# Minibinder variants against a bacterial response regulator

The target was a bacterial response regulator.

Target sequence: MSRILVIDDDIQIQELLREVLETAGHEVTTTGDARRGLALFREAPFSLVITDILMPSKEGLETIQELRREAPDVKIVAISAGFHWAGFDVLELAKRVGATSILQKPFDIPTLLRTVEDVLRA

Starting binder: GLSKEEKEEIEFEEIYNKEQGRQLKYLKEAIKEIDDNKDELSDEELDEILEKYIDEYKEEFKKEYGDNPVANRVLMIFRTVARLIYILLFQ

Modelled complex:
């Protein structure tokens, strides 16, 4: 059992992740706002943060940096559709910024569970 | 007939691919100005330079393509990529 924070402005993704991960025995907190996510993390730490990197504000990427600075051992899974921009693989850039692992949309439930379990064991 | 969602996806792909050259030009100019000033300015001031160029592109982009979900998706991706590259180069 681990405490997991989900930051994604898509309500359907929030609900999917909550349902799947709670059924797997984790305690899940969701938010659509990166600033709210940081406040929740500071109130009580989480073992894993799952965050979308394509959000309307700049705080999504700074959230990865702030989490890594404040809790060097926190596991961070970045989610996003895979895409290339001007020759760059954007999901690989997110790993270089500080994400522990990547979950590419669309994903299936076995892939989500494997990704979470692998990251939590590391 | 194409659905609304299919038409929007086609429009998105056309604009997304068309605009990458101009987006790269704005980003290169931002990077040059940031690099020229990185020893004299704070991280907050350097961040403001990046945001200035992103906002300038956004204003010019909206004059041509308007303010709608397709346009906003293109802008969101550009901002995300520009921020990632800035972090990797200067942070």
């Amino acid at each position: 059992m681990s405490r997991i924070l989900v930051i994604d402005d898509d309500i359907q993704i929030q609900e999917l992740l909550r349902e799947v991960l709670e059924t797997a025995g984790h305690e899940v907190t969701t938010t659509g706002d990166a600033r709210r996510g940081l406040a929740l993390f500071r109130e009580a730490p989480f073992s894993l943060v799952i965050t979308d990197i394509l959000m309307p504000s700049k705080e999504g990427l700074e959230t990865i940096q702030e989490l890594r600075r404040e809790a060097p051992d926190v596991k961070i899974v970045a989610i996003s559709a895979g895409f290339h921009w001007a020759g760059f693989d954007v999901l690989e850039l997110a790993k270089r910024v500080g994400a522990t692992s990547i979950l590419q949309k669309p994903f299936d439930i076995p892939t989500l569970l494997r990704t979470v379990e692998d990251v939590l064991r590391a | 007939g194409l659905s609304k969602e299919e038409k929007e996806e086609i429009e998105f792909e056309e604009i997304y691919n068309k605009e990458q050259g101009r987006q790269l030009k704005y980003l290169k100019e931002a990077i040059k100005e940031i690099d020229d000033n990185k020893d004299e300015l704070s991280d907050e001031e350097l961040d403001e330079i990046l945001e200035k160029y992103i906002d300038e592109y956004k204003e010019e982009f909206k004059k041509e393509y308007g303010d709608n979900p397709v346009a906003n998706r293109v802008l969101m991706i550009f901002r995300t990529v520009a921020r990632l590259i800035y972090i990797l180069l200067f942070q």

All structures and outcomes here were computed, and none was confirmed by experiment.

## 1. L27A/R79M/L84Y

The starting binder was the first template, meaning the best design so far. Its L27 (helix 1) touched target W85, while in helix 3, R79 lay against target K58 and L84 against target L61, L93 and V97. Checked in silico, L27A/R79M/L84Y looked like a major downgrade. No reliable pose emerged. Tyrosine may have crowded a hydrophobic patch, though any of the changes could have been responsible.

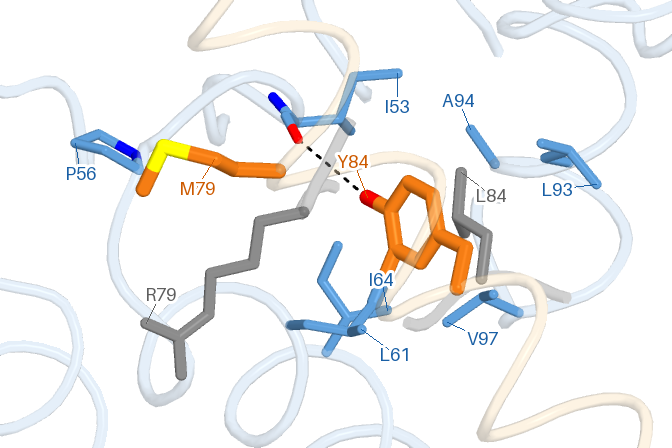
L84Y and R79M near target P56, L61, L93 and V97, with old side chains gray, new ones orange and target residues blue. In every panel, a dashed line is a polar contact in that particular model; the text goes by what most predictions agree on, which may be fewer bonds.

## 2. E44K

Binder E44, in helix 2, had no lasting target contact. For E44K, predicted binding stayed about the same, and the template was kept. Lysine made no steady contact either, which probably explains why the charge reversal mattered little.

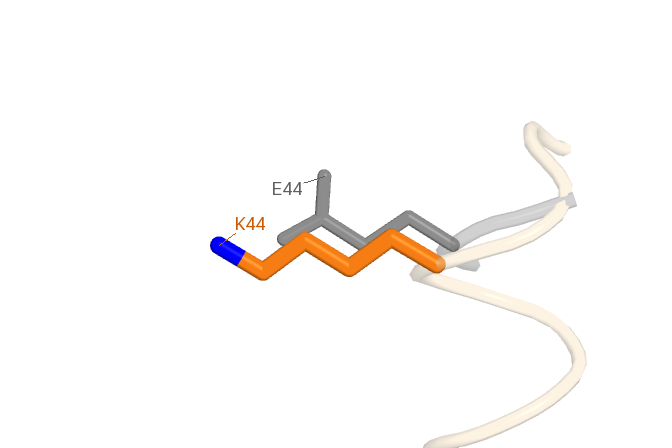
E44K, with no target residue close enough to draw.

## 3. Q20N/D47V

Binder Q20 (helix 1) rested on target W85 and hydrogen-bonded to the target's A86 backbone. D47 (helix 2) formed a salt bridge with target K58 but sat near the like-charged target E62. Q20N/D47V was expected to lower affinity and was dropped. The shorter N20 kept the hydrogen bond but lost W85, and V47 made no steady contact. Binder Y16 gained target H84, while binder I85 lost target F88. The lost packing or salt bridge may explain the decline.

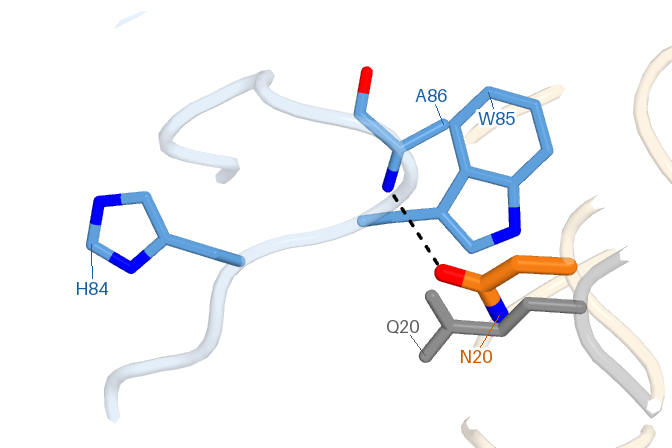
Q20N beside target H84, W85 and A86.

## 4. Y16L/Q20F/M76S

Binder Y16 (helix 1) hydrogen-bonded to the target's H84 backbone and, like Q20, touched target W85. M76 (helix 3) covered target L54 and M55. In Y16L/Q20F/M76S, the modelled hold on the target was far weaker. The binder found no convincing placement, perhaps because two hydrogen-bonding side chains and a hydrophobic contact were removed together.

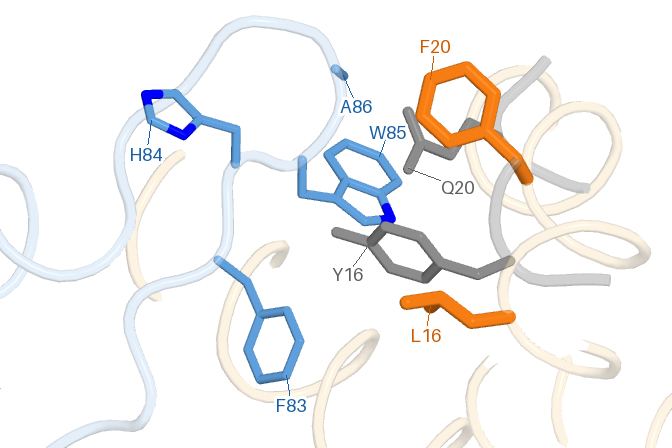
Q20F and Y16L near target F83, H84, W85 and A86.

## 5. V81R

Binder V81, in helix 3, sat against target W85 and V90. In silico, V81R looked like a severe downgrade. The complex could not be modelled with confidence, suggesting that this nonpolar spot had no room for a long, charged side chain.

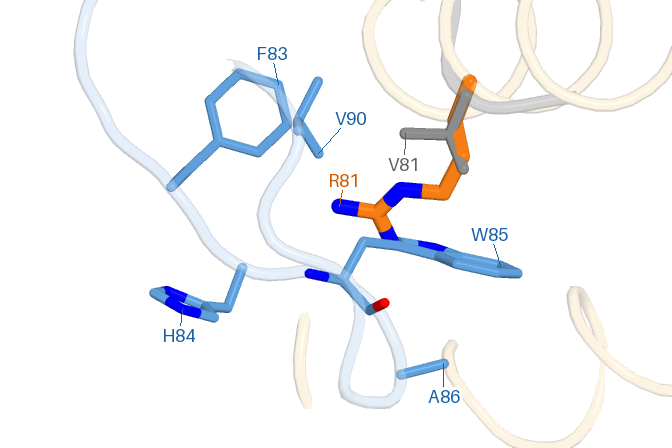
V81R laid onto the template's pose, near target F83, W85 and V90.

## 6. Q20G/L84F/Q91E

Binder Q20 engaged target W85 and A86, L84 met target L61, L93 and V97, and the terminal Q91 only grazed target Q65. For Q20G/L84F/Q91E, predicted binding deteriorated sharply. No dependable pose was found. Glycine may have loosened helix 1, or phenylalanine may have been too bulky at 84.

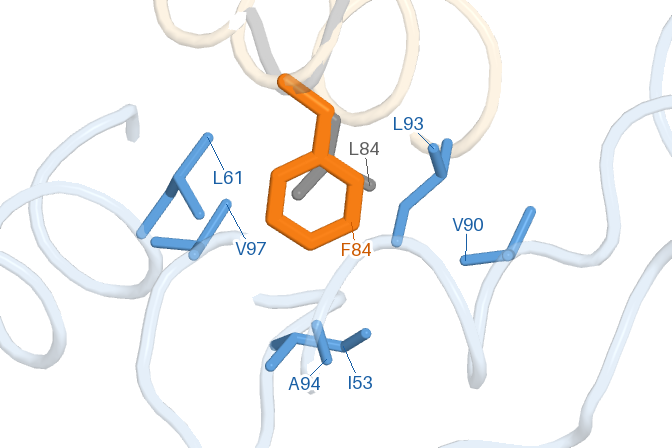
L84F among target I53, L61, V90, L93, A94 and V97.

## 7. F78L

Binder F78, in helix 3, leaned on target W85. F78L was expected to lower affinity greatly. This change alone left the pose uncertain, so the aromatic ring probably supplied a fit against the tryptophan, or support between the binder's helices, that leucine could not.

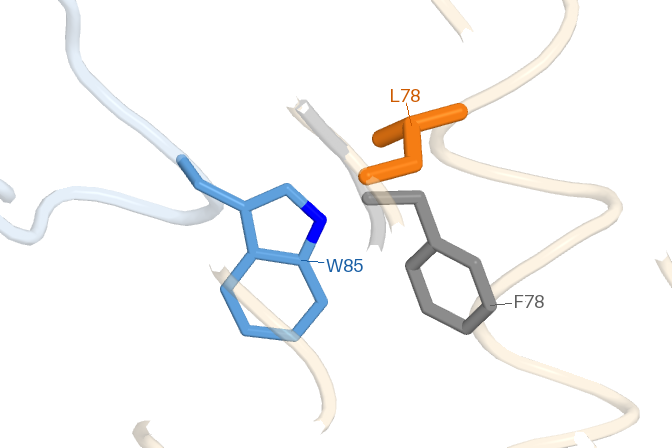
F78L beside target W85.

## 8. L24A/D47E

Binder L24 (helix 1) touched target W85, and D47 paired with target K58. In L24A/D47E, the computed hold was weaker, so the template stayed. A24 still reached W85, but with less surface to offer. E47 lost the salt bridge while remaining near target E62, and binder R79 lost K58. Thinner packing and uncompensated repulsion were both plausible causes.

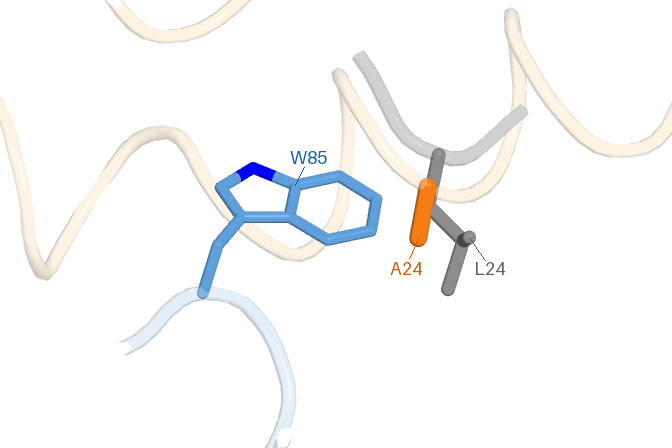
L24A beside target W85.

## 9. Y16N/F78D

Binder Y16 and F78 both contacted target W85, and Y16 also bonded to the target's H84 backbone. Checked in silico, Y16N/F78D looked like a large downgrade. No trustworthy pose resulted. Small polar residues probably left the tryptophan poorly covered, consistent with the sensitivity of position 78 in variant 7.

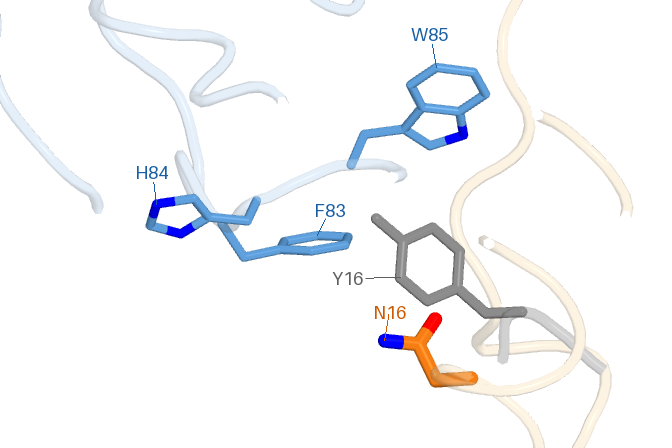
Y16N near target F83, H84 and W85.

## 10. Q23Y/I85L/L88T

Binder Q23 (helix 1) lay against target W85 and hydrogen-bonded to it. In helix 3, I85 touched target F88, and L88 touched target L93, R96 and V97. For Q23Y/I85L/L88T, modelled binding fell steeply. With no credible pose, the cause stayed unclear, though losing the glutamine's bond or the leucine's nonpolar bulk could have contributed.

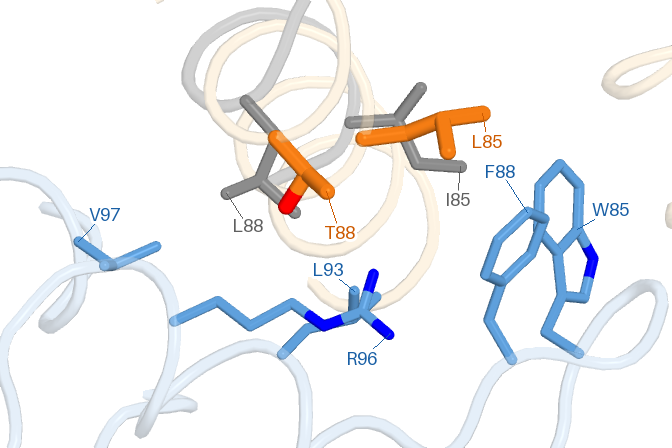
L88T and I85L near target W85, F88, L93, R96 and V97.

## 11. Y16V/L24V

Binder Y16 and L24 both lay against target W85, with Y16 also reaching target H84. Y16V/L24V was expected to reduce affinity and was set aside. V24 retained W85 and binder T80 gained target L61, but V16 had no steady contact. Valine was probably too short at 16, although the two changes were not separated.

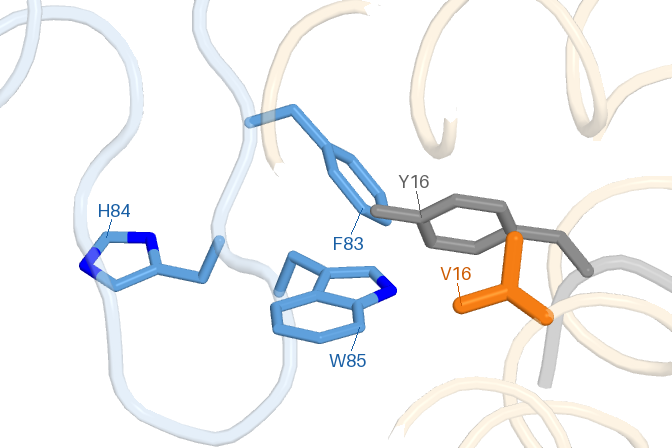
Y16V near target F83, H84 and W85.

## 12. Y16F

This change removed only the hydroxyl of binder Y16, which touched target W85 and bonded to the target's H84 backbone. In Y16F, the predicted hold was stronger, and the variant became the template. F16 kept the W85 contact without the hydrogen bond. The contacts alone did not explain the gain; possibly the ring settled better once free of that bond.

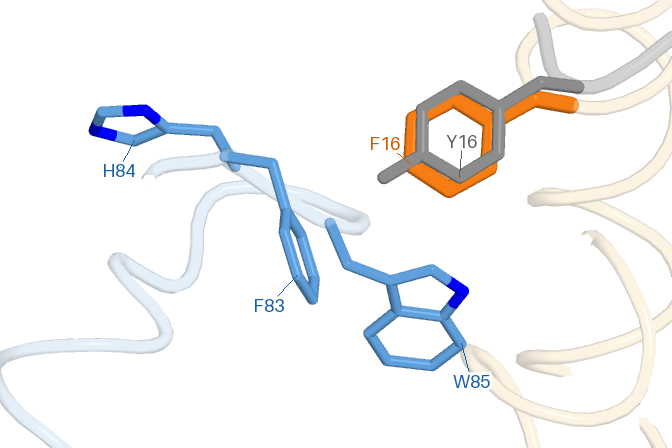
Y16F near target F83, H84 and W85.

## 13. L84E/I85G

In the new template, binder L84 met target L61, L93 and V97, and I85 met target W85 and F88. In silico, L84E/I85G looked like a drastic downgrade. No firm pose was obtained. Glutamate probably put a charge on a hydrophobic patch, while glycine removed packing and may have destabilized helix 3.

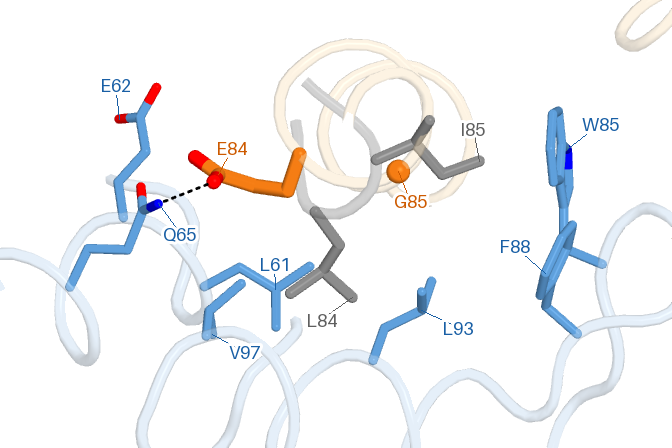
L84E and I85G near target L61, W85, F88, L93 and V97.

## 14. I49V

Binder I49, in helix 2, had no persistent target contact. For I49V, predicted binding was essentially unchanged, and the template was retained. V49 also stayed off the interface, the likely reason for the flat result, although binder F16 picked up target F83.

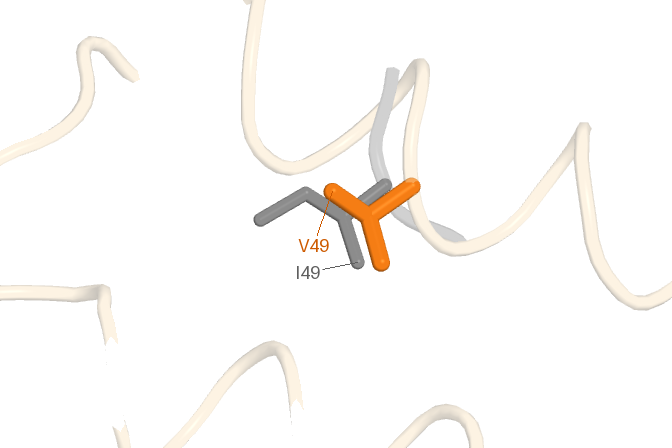
I49V, with no target residue near enough to show.

## 15. E44K/V81A/R83Q

Binder E44 lay off the interface, V81 touched target F83 and W85, and R83 (helix 3) now only brushed target K58, L61 and E62. E44K/V81A/R83Q was expected to raise affinity and became the template.

K44 still made no steady contact, and A81 kept only W85. Q83 hydrogen-bonded to the target's K58 backbone and rested on target L61. Elsewhere, binder F12 gained target F83, binder E51 gained target K58, and binder T80 bonded to the target's I53 backbone, while binder M76 lost target P56. The smaller residues at 81 and 83 may have let helix 3 seat more closely. Neither was tested alone, but E44K had done little by itself.

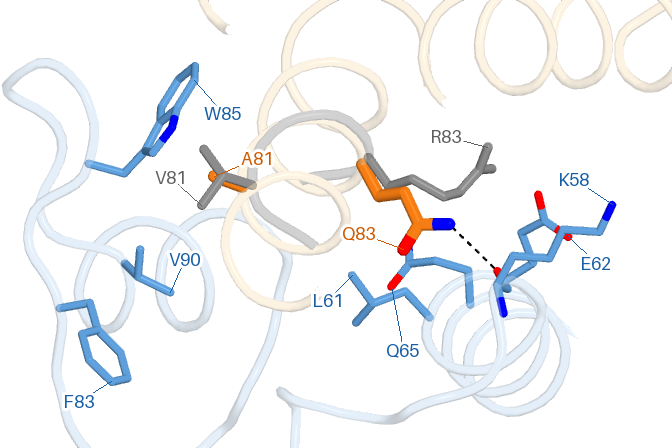
V81A and R83Q near target K58, L61, E62, F83 and W85.

## 16. D47T/M76L

By now binder D47 had lost its salt bridge but remained near target E62, and M76 covered target L54 and M55. In D47T/M76L, the modelled hold was stronger, making this the next template. T47 had no steady contact, and L76 kept both of methionine's partners. Relief of charge repulsion or leucine's less flexible side chain may have helped. Unlike D47V in variant 3, D47T had no salt bridge to give up.

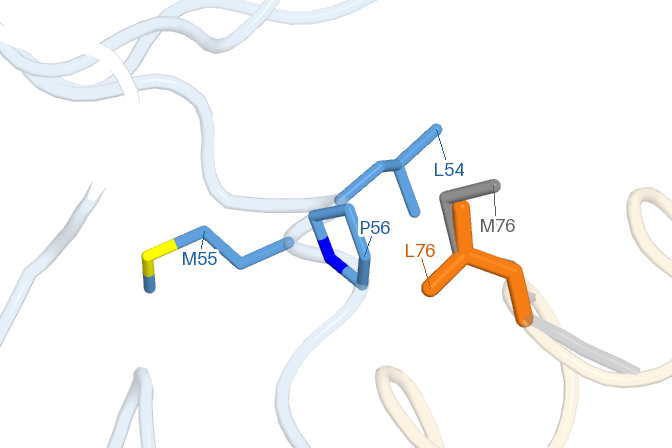
M76L beside target L54, M55 and P56.

## 17. F16Y/I85M/L88Y

Binder F16 touched target F83, I85 touched target W85, F88 and L93, and L88 touched target R96 and V97. Checked in silico, F16Y/I85M/L88Y looked like a major downgrade and was discarded. Y88 added target L93 and a hydrogen bond to R96, and Y16 regained its bond to the target's H84 backbone. However, M85 kept only F88, and binder positions 12 and 16 both lost F83. The lost packing probably outweighed the new bonds, in line with variant 12.

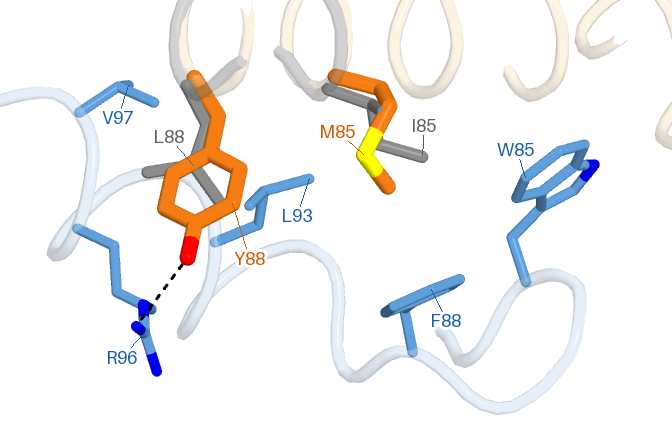
L88Y and I85M near target W85, F88, L93, R96 and V97.

## Best design and what the target favored

Variant 16 was best overall. It carried Y16F/E44K/D47T/M76L/V81A/R83Q, had a confidently modelled interface and was predicted to bind far better than the start.

Final binder: GLSKEEKEEIEFEEIFNKEQGRQLKYLKEAIKEIDDNKDELSDKELTEILEKYIDEYKEEFKKEYGDNPVANRVLLIFRTAAQLIYILLFQ

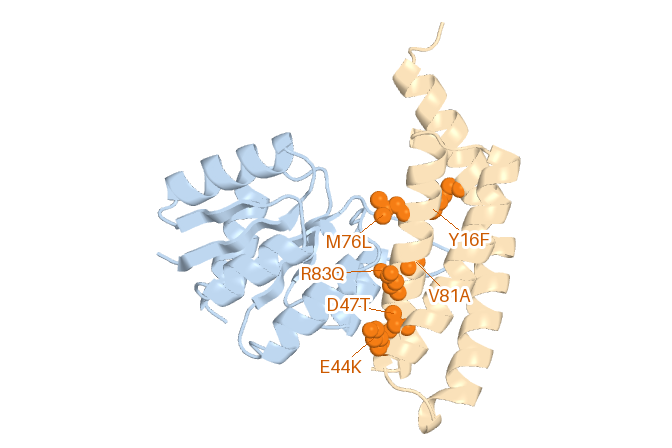
The final complex, with the target pale blue, the binder pale orange and changed side chains as orange spheres.

The predictions favored enclosing target W85 with binder Q20, Q23, L24, L27, F78, A81 and I85, with the glutamines also hydrogen-bonding to the target's A86 backbone and W85. The clearest evidence came from single changes: phenylalanine was preferred to leucine at 78 and to tyrosine at 16, and arginine was strongly disfavored at 81. Binder F12, F16 and I77 covered target F83.

Along helix 3, the models favored aliphatic side chains: binder L76 on target L54 and M55, and binder L84, I85, I87 and L88 across the patch formed by target L61, F88, L93 and V97. A neutral glutamine at binder 83 suited the target's K58 backbone, and an uncharged residue at binder 47 appeared suitable once its salt bridge was gone. These preferences rested on combined changes and were less certain. Binder positions 44 and 49 tolerated the changes tried.

The predictions argued against aromatic or charged residues at binder 84, stripping side chains from around target W85, and trading nonpolar packing for extra hydrogen bonds.